Q: What chemical problem does this site pose for a binder?

A: The target, a glyoxalase-like domain-containing protein from Mycobacteriaceae, presents strands and loops where greasy and aromatic side chains lie beside charged ones. A binder must cover the former without burying the latter unpartnered. All structures and outcomes here are computed, not measured, with each mutation's effect inferred from a predicted complex.

Q: Take this target sequence: MASNDDTWVSAYLSFADSDYDAGVKLWRELTGYPLSDDGGFLRARRHDSGPSGVHLDVHVPNVGAAVGQIRRLGATIDEGDERLVGRSPGGLPFRLVGDSELSASAPSQWPGGHTSLVDQISIDIPQEHWDIESAFWATLTGWETQTIPGLAEYAFLIRPPGAPLRIILQKLGEPTGTVRAHIDWAVSDRVAETERHVTAGARVIQVNPIWTVLDGVVTYCVTDRDPATGLHYEK

And this starting minibinder, of 75 residues: MAEKYFKKFIYLHYDYEGNPEKVGPQMKEFLEEFREELKEAIEEYKDEENAEKREKAEEILEAVEEFLEKIEEAE

Predicted structure:
Amino acid sequence: MASNDDTWVSAYLSFADSDYDAGVKLWRELTGYPLSDDGGFLRARRHDSGPSGVHLDVHVPNVGAAVGQIRRLGATIDEGDERLVGRSPGGLPFRLVGDSELSASAPSQWPGGHTSLVDQISIDIPQEHWDIESAFWATLTGWETQTIPGLAEYAFLIRPPGAPLRIILQKLGEPTGTVRAHIDWAVSDRVAETERHVTAGARVIQVNPIWTVLDGVVTYCVTDRDPATGLHYEK
Amino acid sequence: MAEKYFKKFIYLHYDYEGNPEKVGPQMKEFLEEFREELKEAIEEYKDEENAEKREKAEEILEAVEEFLEKIEEAE
């Protein structure tokens, strides 16, 4: 049994109270997912304070052992609630969830025939936190890390087979700040998918060669990748 | 110019480095174009003032050339 097979991640859209109704309505339309408490690998919740964001649930076989490990890695954990809520060394909220079934994912097909899939979380790390934060996520997940010489500002954490979300760690240009995360979609036709998101109420922030940045109450991206495989393709 | 391509290269490398036989002609053409852009950037950065940029481009170029070599070996 490999340690990769014991840990997987899911995500939740944590909306500030003022954003919750609009955010849930938009993301249900974008994804076609219920986003309920029982809703698989992507859920939504309301929180009391702070900006809306993307947070992680880390599913581990033994929560008690994980708590000891993550404290040694510089995270904080509040053990007073049913779910263990923590912050990574750079401040990204996460929860530890014990021994849960892997939640599978499958691409959605939209009118006109194009497909899309939410399949990636990007953890965006200010320079001051890079070393500690990247080591934290690699160690907590136990996933293989891939880097490319000359492009060390990016690291891929290789998900176990069947896991719904992969993780990319991105070193930001800003020297200080708080670690945050955003969702990235694999999409077969980025123009069509972007139009679908804008019609639903999202707003284009920036168009790049292979990805488009959108504002949908939270910032997120759609990227030219095959939703069936997650692999980059050209078209 | 080269920076536009960094993320595309990262995804291609992550996706296909272990499976070079699956790289199609359009992906290979991108890698060949990216290689040439890196060579141009290295020449542009030859002054000592740009040493960090040149070293970064040289490291990326090595990764691109190794990837292209794997693709050619798999053909």

How do they meet?

A: The binder's first helix lies across the target's strands, and its third helix meets the loop from I148 to L151. Residues numbered above 75 are always the target's. Each variant is compared with its parent, the best design so far.

Q: Binder F9, in the first helix, rests on target I148 and L151. Does F9→Y improve predicted recognition?

A: No, predicted recognition worsens. Y9 keeps those contacts and hydrogen-bonds to the P149 backbone, but binder K7 and K56 lose their hydrogen bonds to Q170 and the G150 backbone. Accommodating the hydroxyl may cost more than it returns.

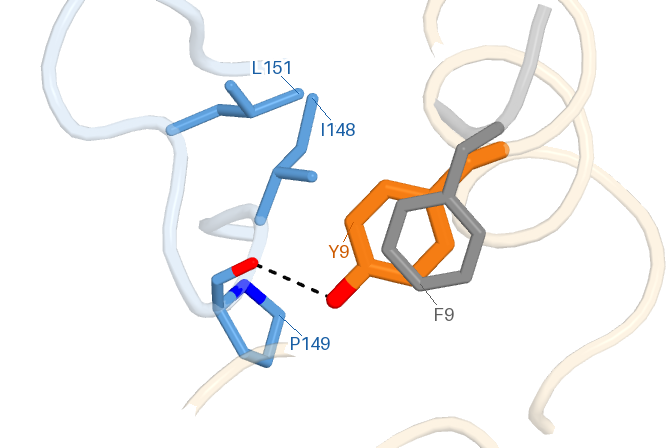
F9→Y beside I148, P149 and L151, with the old side chain gray, the new one orange and target residues blue. Here and below, any dashes link polar atoms that lie close in one sampled model; only those that persist from model to model count as bonds in the text.

Q: Binder L12 only grazes target H232. Is L12→A expected to retain less affinity than the parent?

A: Yes, far less. A12 has no steady target contact, and despite new contacts elsewhere, binder K7, I10 and Y11 lose their holds on Q170, I148 and I210, respectively. The leucine may help seat the helix.

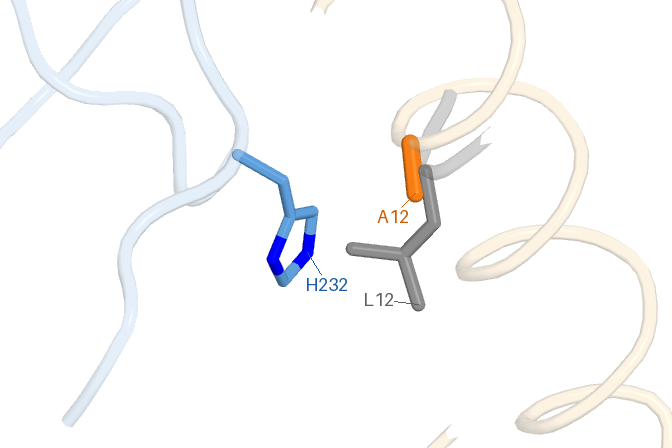
L12→A near target H232.

Q: Binder F6, F9 and I10 all touch target L151, while K56 pairs with E153. Is F6→H + F9→E + I10→V + K56→T a better binder in the model?

A: No, it is predicted to be much poorer, with no reliable placement on the target. Putting charge against a greasy loop and removing a salt bridge could both hurt, but no single mutation can be blamed.

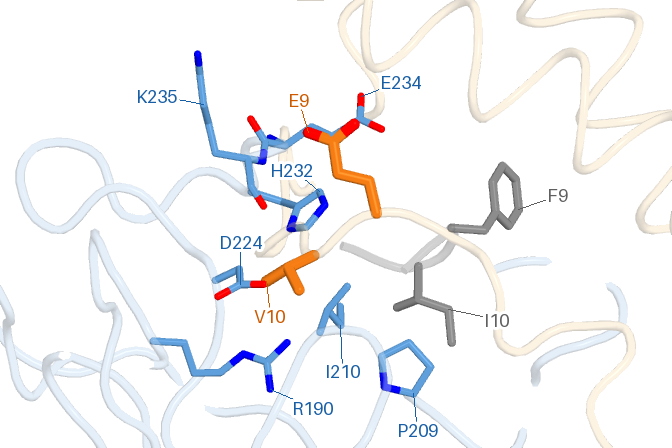
I10→V and F9→E, with the variant laid onto the parent's pose and target P209, I210 and H232 among the residues drawn.

Q: Binder E59, in the third helix, lies against target P149 and G150 and hydrogen-bonds to the G150 backbone. Predicted gain, loss or no change from E59→L?

A: Gain, and this becomes the parent. L59 covers the same residues without the hydrogen bond. A nonpolar side chain probably suits the proline and glycine better than a carboxylate, which is costly to pull from water.

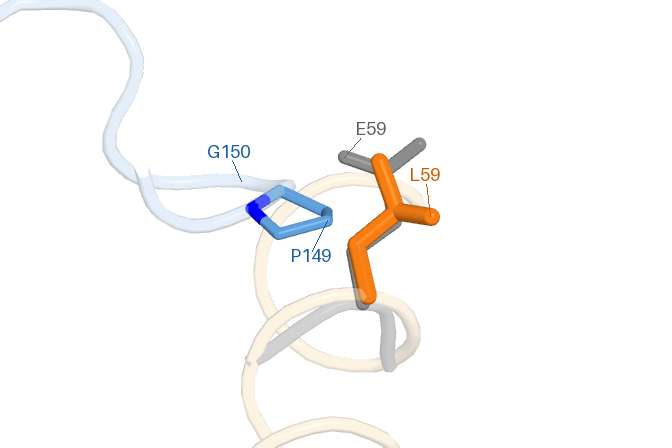
E59→L beside target P149 and G150.

Q: Binder K8 touches target I210, I10 sits among I148, L151, Y154 and F156, Q26 meets E234 and K235, and I60 covers G150 and L151. Is K8→L + I10→L + Q26→R + I60→Y predicted to strengthen or weaken binding?

A: Predicted to weaken it greatly, leaving the binding mode uncertain. Reshaping several packed positions may spoil the fit, though their effects cannot be separated.

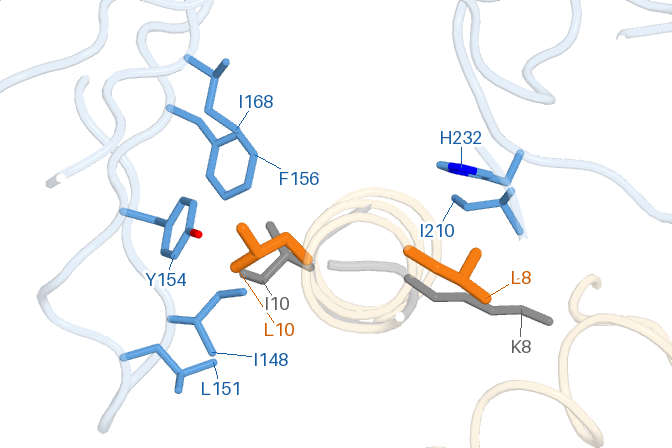
I10→L and K8→L with target I148, L151, Y154, F156 and I210.

Q: Binder H13, in the first helix, leans on target I148. Does H13→L improve modelled recognition?

A: No, modelled recognition worsens sharply, and no dependable pose emerges. Leucine seems a natural partner for isoleucine, so the contacts do not explain this.

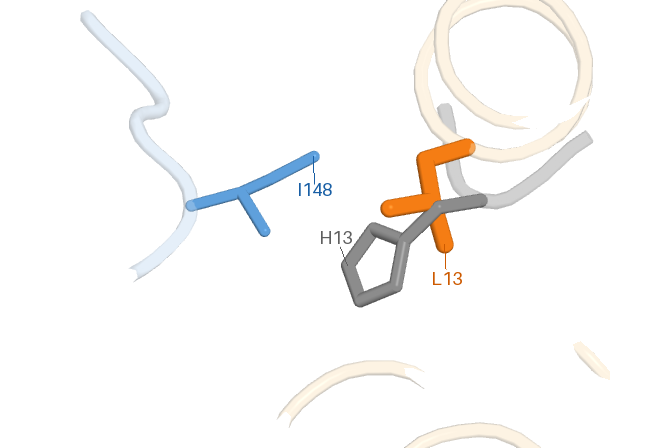
H13→L beside target I148.

Q: Binder D15 forms a salt bridge with target R166, G24 skims E234, Q26 meets E234 and K235, and I60 covers G150 and L151. Does D15→E + G24→R + Q26→D + I60→F retain less predicted affinity?

A: Yes, much less, and the model cannot place it convincingly. A longer acid, a lost loop glycine, an acid near E234 or a bulky ring could each contribute.

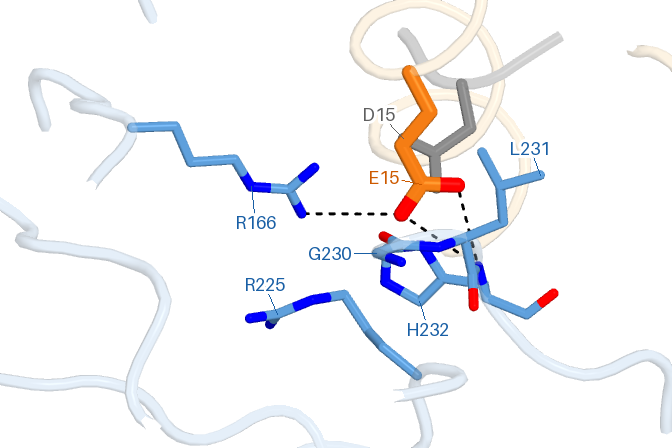
D15→E with target R166, R225, L231 and H232.

Q: Back to binder F9, on target I148 and L151. Is F9→A predicted to be a better binder than the parent?

A: No, a far poorer one, with no trustworthy docking. A methyl group probably leaves bare the greasy surface that the ring covers.

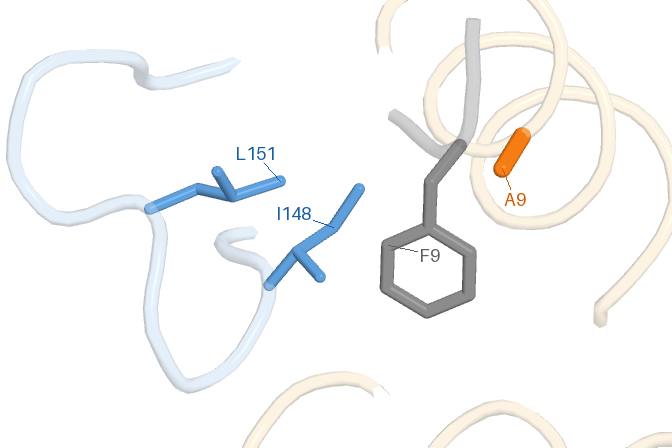
F9→A beside target I148 and L151.

Q: At that same contact, is a gain, loss or no change predicted from F9→N?

A: A large loss, again without a settled pose. A small polar amide is a poor match for isoleucine and leucine. Together with alanine and tyrosine, it suggests a preference for a large, wholly nonpolar side chain.

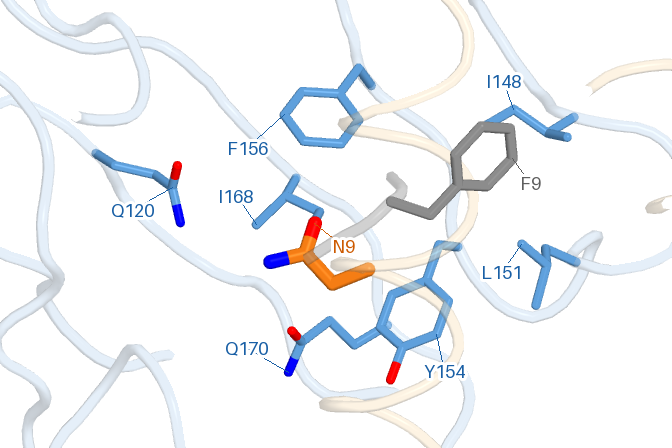
F9→N, with the variant laid onto the parent's pose, near target I148, L151, Y154 and F156.

Q: Besides pairing with target R166, binder D15 touches L231 and hydrogen-bonds to the H232 backbone. Is D15→G predicted to strengthen or weaken binding?

A: Predicted to weaken it severely, with the placement left in doubt. Glycine removes the carboxylate and tends to loosen helices, and either effect could matter.

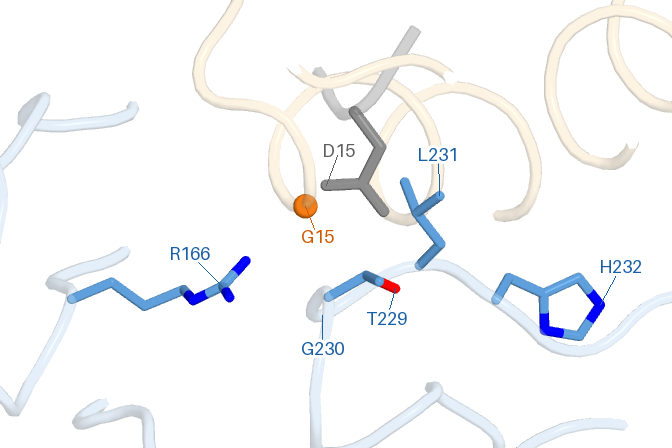
D15→G with target R166, L231 and H232.

Q: Binder I10 nestles among target I148, L151, Y154 and F156. Does I10→V alone improve predicted recognition?

A: Yes, predicted recognition improves, and V10 joins L59 in the parent. Valine keeps the same partners, and binder Y5 now reaches P209. Trimming a carbon while keeping the branched shape may let the helix settle better. Its earlier appearance in a group of mutations was a poor guide to its own effect.

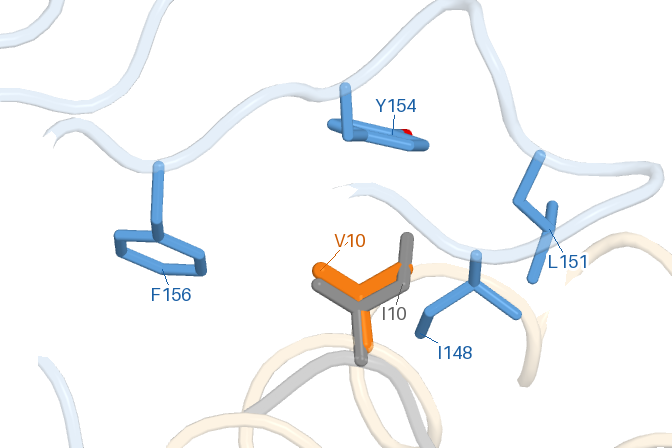
I10→V among target I148, L151, Y154 and F156.

Q: Binder G18, at the end of the first helix, has no steady target contact. Is G18→E expected to retain less affinity?

A: No, about the same, so the parent stays. E18 forms salt bridges with R159 and R166, and the pose shifts. Binder Y11 and H13 gain hydrogen bonds to D184 and Q146, while Y5, F9 and V10 slip off P209, L151 and I148, respectively. The polar gains seem to offset the lost packing.

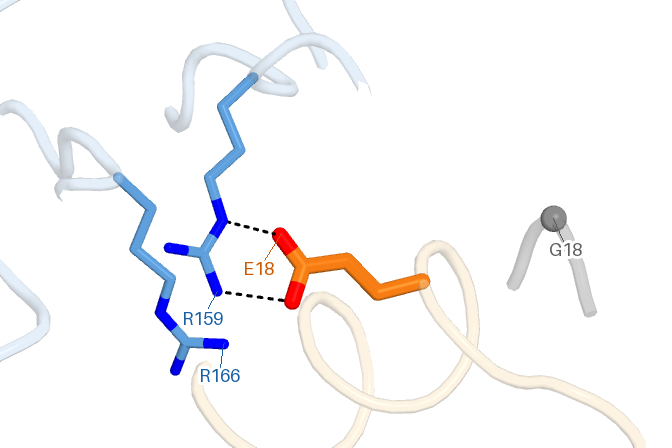
G18→E with target R159 and R166, the parent laid onto the variant's pose.

Q: Binder H13 still leans on target I148. With V10 now present, is H13→L a better binder in the model?

A: No, it is predicted to be much poorer. L13 touches I148, but binder K7 loses Y154 and Q170, and Y5 leaves P209. The cost seems to lie in how the helix sits, further along its length.

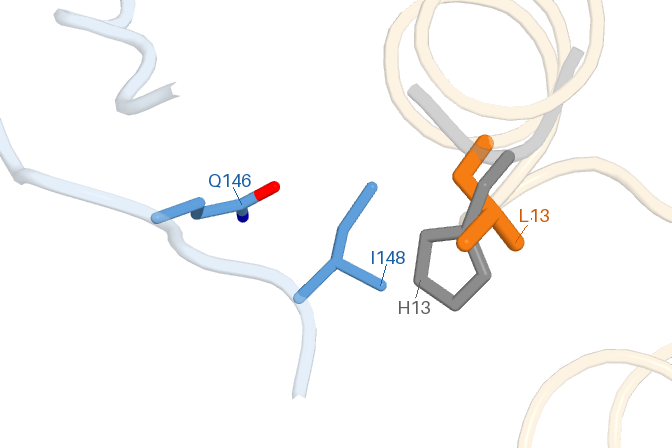
H13→L near target Q146 and I148.

Q: Binder Y5 touches target P209, K7 meets Y154, W211 and Q170, K8 touches I210, and Y14 lies on F156, I158 and R166. Predicted gain, loss or no change from Y5→I + K7→W + K8→M + Y14→W?

A: A large loss, with no credible pose. The tryptophans may crowd the interface, and the lysine's bond to Q170 is forfeited, but the cause is not isolated.

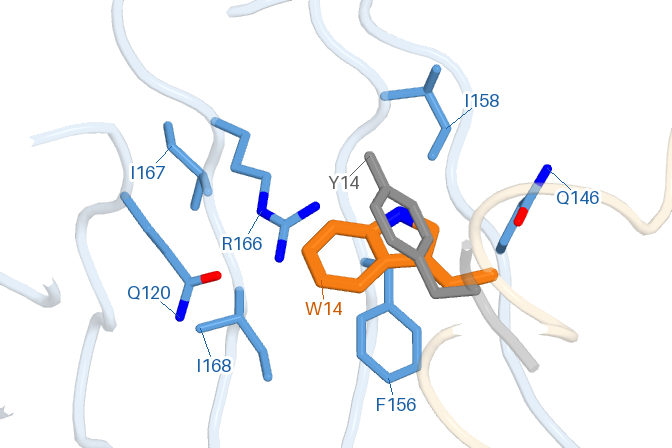
Y14→W with target F156, I158, R166 and I168.

Q: Binder H13 touches target I148, Y14 lies on F156, I158 and R166, G18 has no steady partner, and M27, in the second helix, touches E234. Is H13→L + Y14→M + G18→E + M27→D predicted to strengthen or weaken binding?

A: Predicted to strengthen it, and the whole set enters the parent. The pose shifts: L13 spans I148 and F156, M14 lies on F156, R166 and I168, E18 pairs with R159 and R166, and D27 hydrogen-bonds to Y233. Binder E3 gains W211 and K8 gains L231 and Y233, while F9 and V10 leave L151 and Y5 leaves P209.

Alone, H13→L is strongly disfavored and G18→E is neutral, so context matters. Flexible methionine may let the helix move to where both fit, but no mutation can take sole credit.

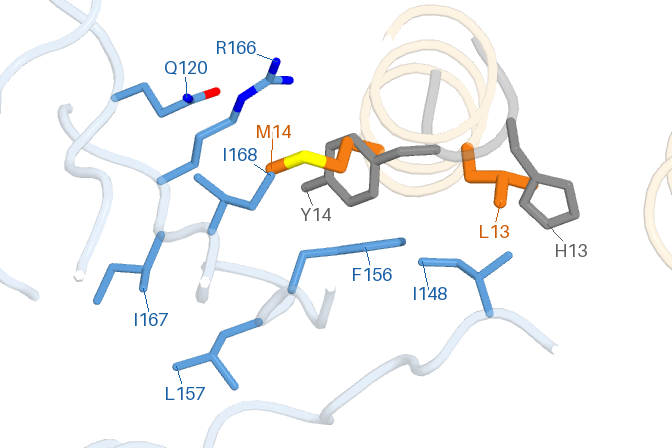
Y14→M and H13→L with target I148, F156, R166 and I168.

Q: Binder E3, near the start of the first helix, now rests on target W211. Does E3→L improve modelled recognition?

A: No, modelled recognition is essentially unaffected, and E3 stays. L3 also rests on W211, and binder K56 gains a hydrogen bond to the G150 backbone. Glutamate's carbon chain may already supply what this contact needs.

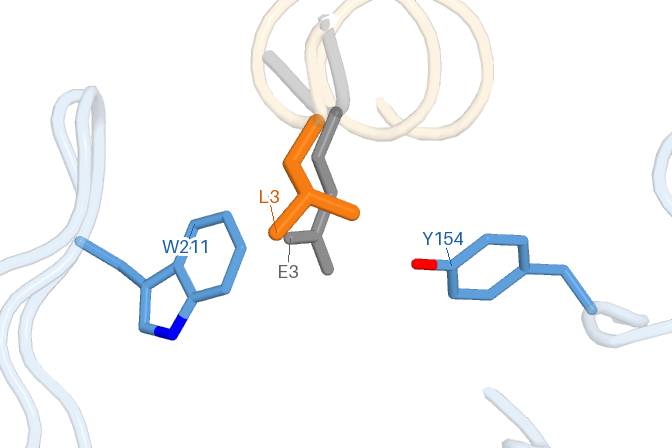
E3→L near target Y154 and W211.

Q: Binder K7 lies along target Y154, I210 and W211 and hydrogen-bonds to Q170, L12 touches L231, K22 skims the loop near A228, and F30 meets Y233. Does K7→F + L12→M + K22→E + F30→I retain less predicted affinity?

A: Yes, far less, and its placement is unreliable. Phenylalanine cannot replace lysine's hydrogen bond, though the other mutations may matter as much.

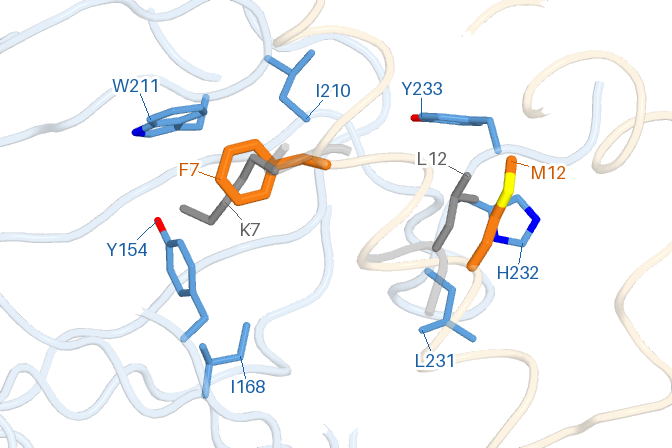
K7→F and L12→M with target Y154, I210, W211 and L231.

Q: Returning to binder E3 on target W211, is E3→F predicted to be a better binder?

A: No, they are on par, and the parent stays. F3 contacts W211, and binder K56 again bonds to the G150 backbone. Acidic, aliphatic and aromatic side chains fare alike, suggesting a tolerant position.

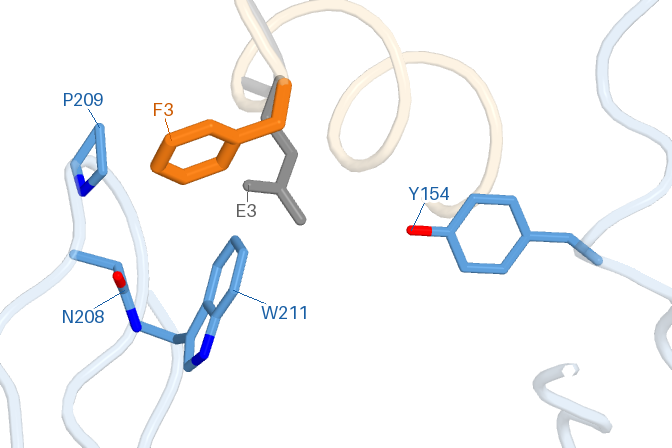
E3→F near target Y154, P209 and W211.

Q: Which design comes out best overall?

A: The one carrying I10→V + H13→L + Y14→M + G18→E + M27→D + E59→L. It has a confidently modelled interface and is predicted to bind far better than the start.

Its sequence is: MAEKYFKKFVYLLMDYEENPEKVGPQDKEFLEEFREELKEAIEEYKDEENAEKREKAELILEAVEEFLEKIEEAE

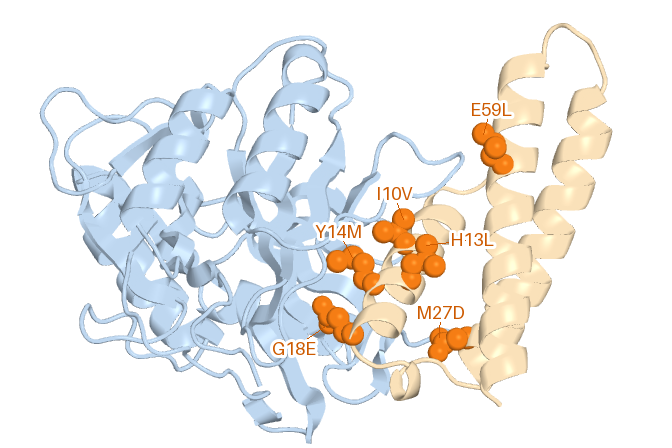
The final complex, with the target pale blue, the binder pale orange and side chains that differ from the start as orange spheres.

Q: What does this target want from a binder?

A: The predictions favor nonpolar cover for the target's I148 to L151 loop and neighboring strands: phenylalanine at binder position 9, compact valine at 10 and leucine at 59. They also favor keeping L12, which ends up on L231, and D15, opposite R166. L13, M14, E18 and D27 are favored as a set, placing greasy side chains on F156 and acids by the arginines and Y233. Binder K7 and Y11 hydrogen-bond to Q170 and Q120 in the final model, though neither is mutated alone. Position 3 is permissive.

The predictions argue against small or polar residues at 9, alanine at 12, glycine at 15 and leucine at 13 without its companions. They also caution against prizing a new hydrogen bond or salt bridge that costs contacts elsewhere.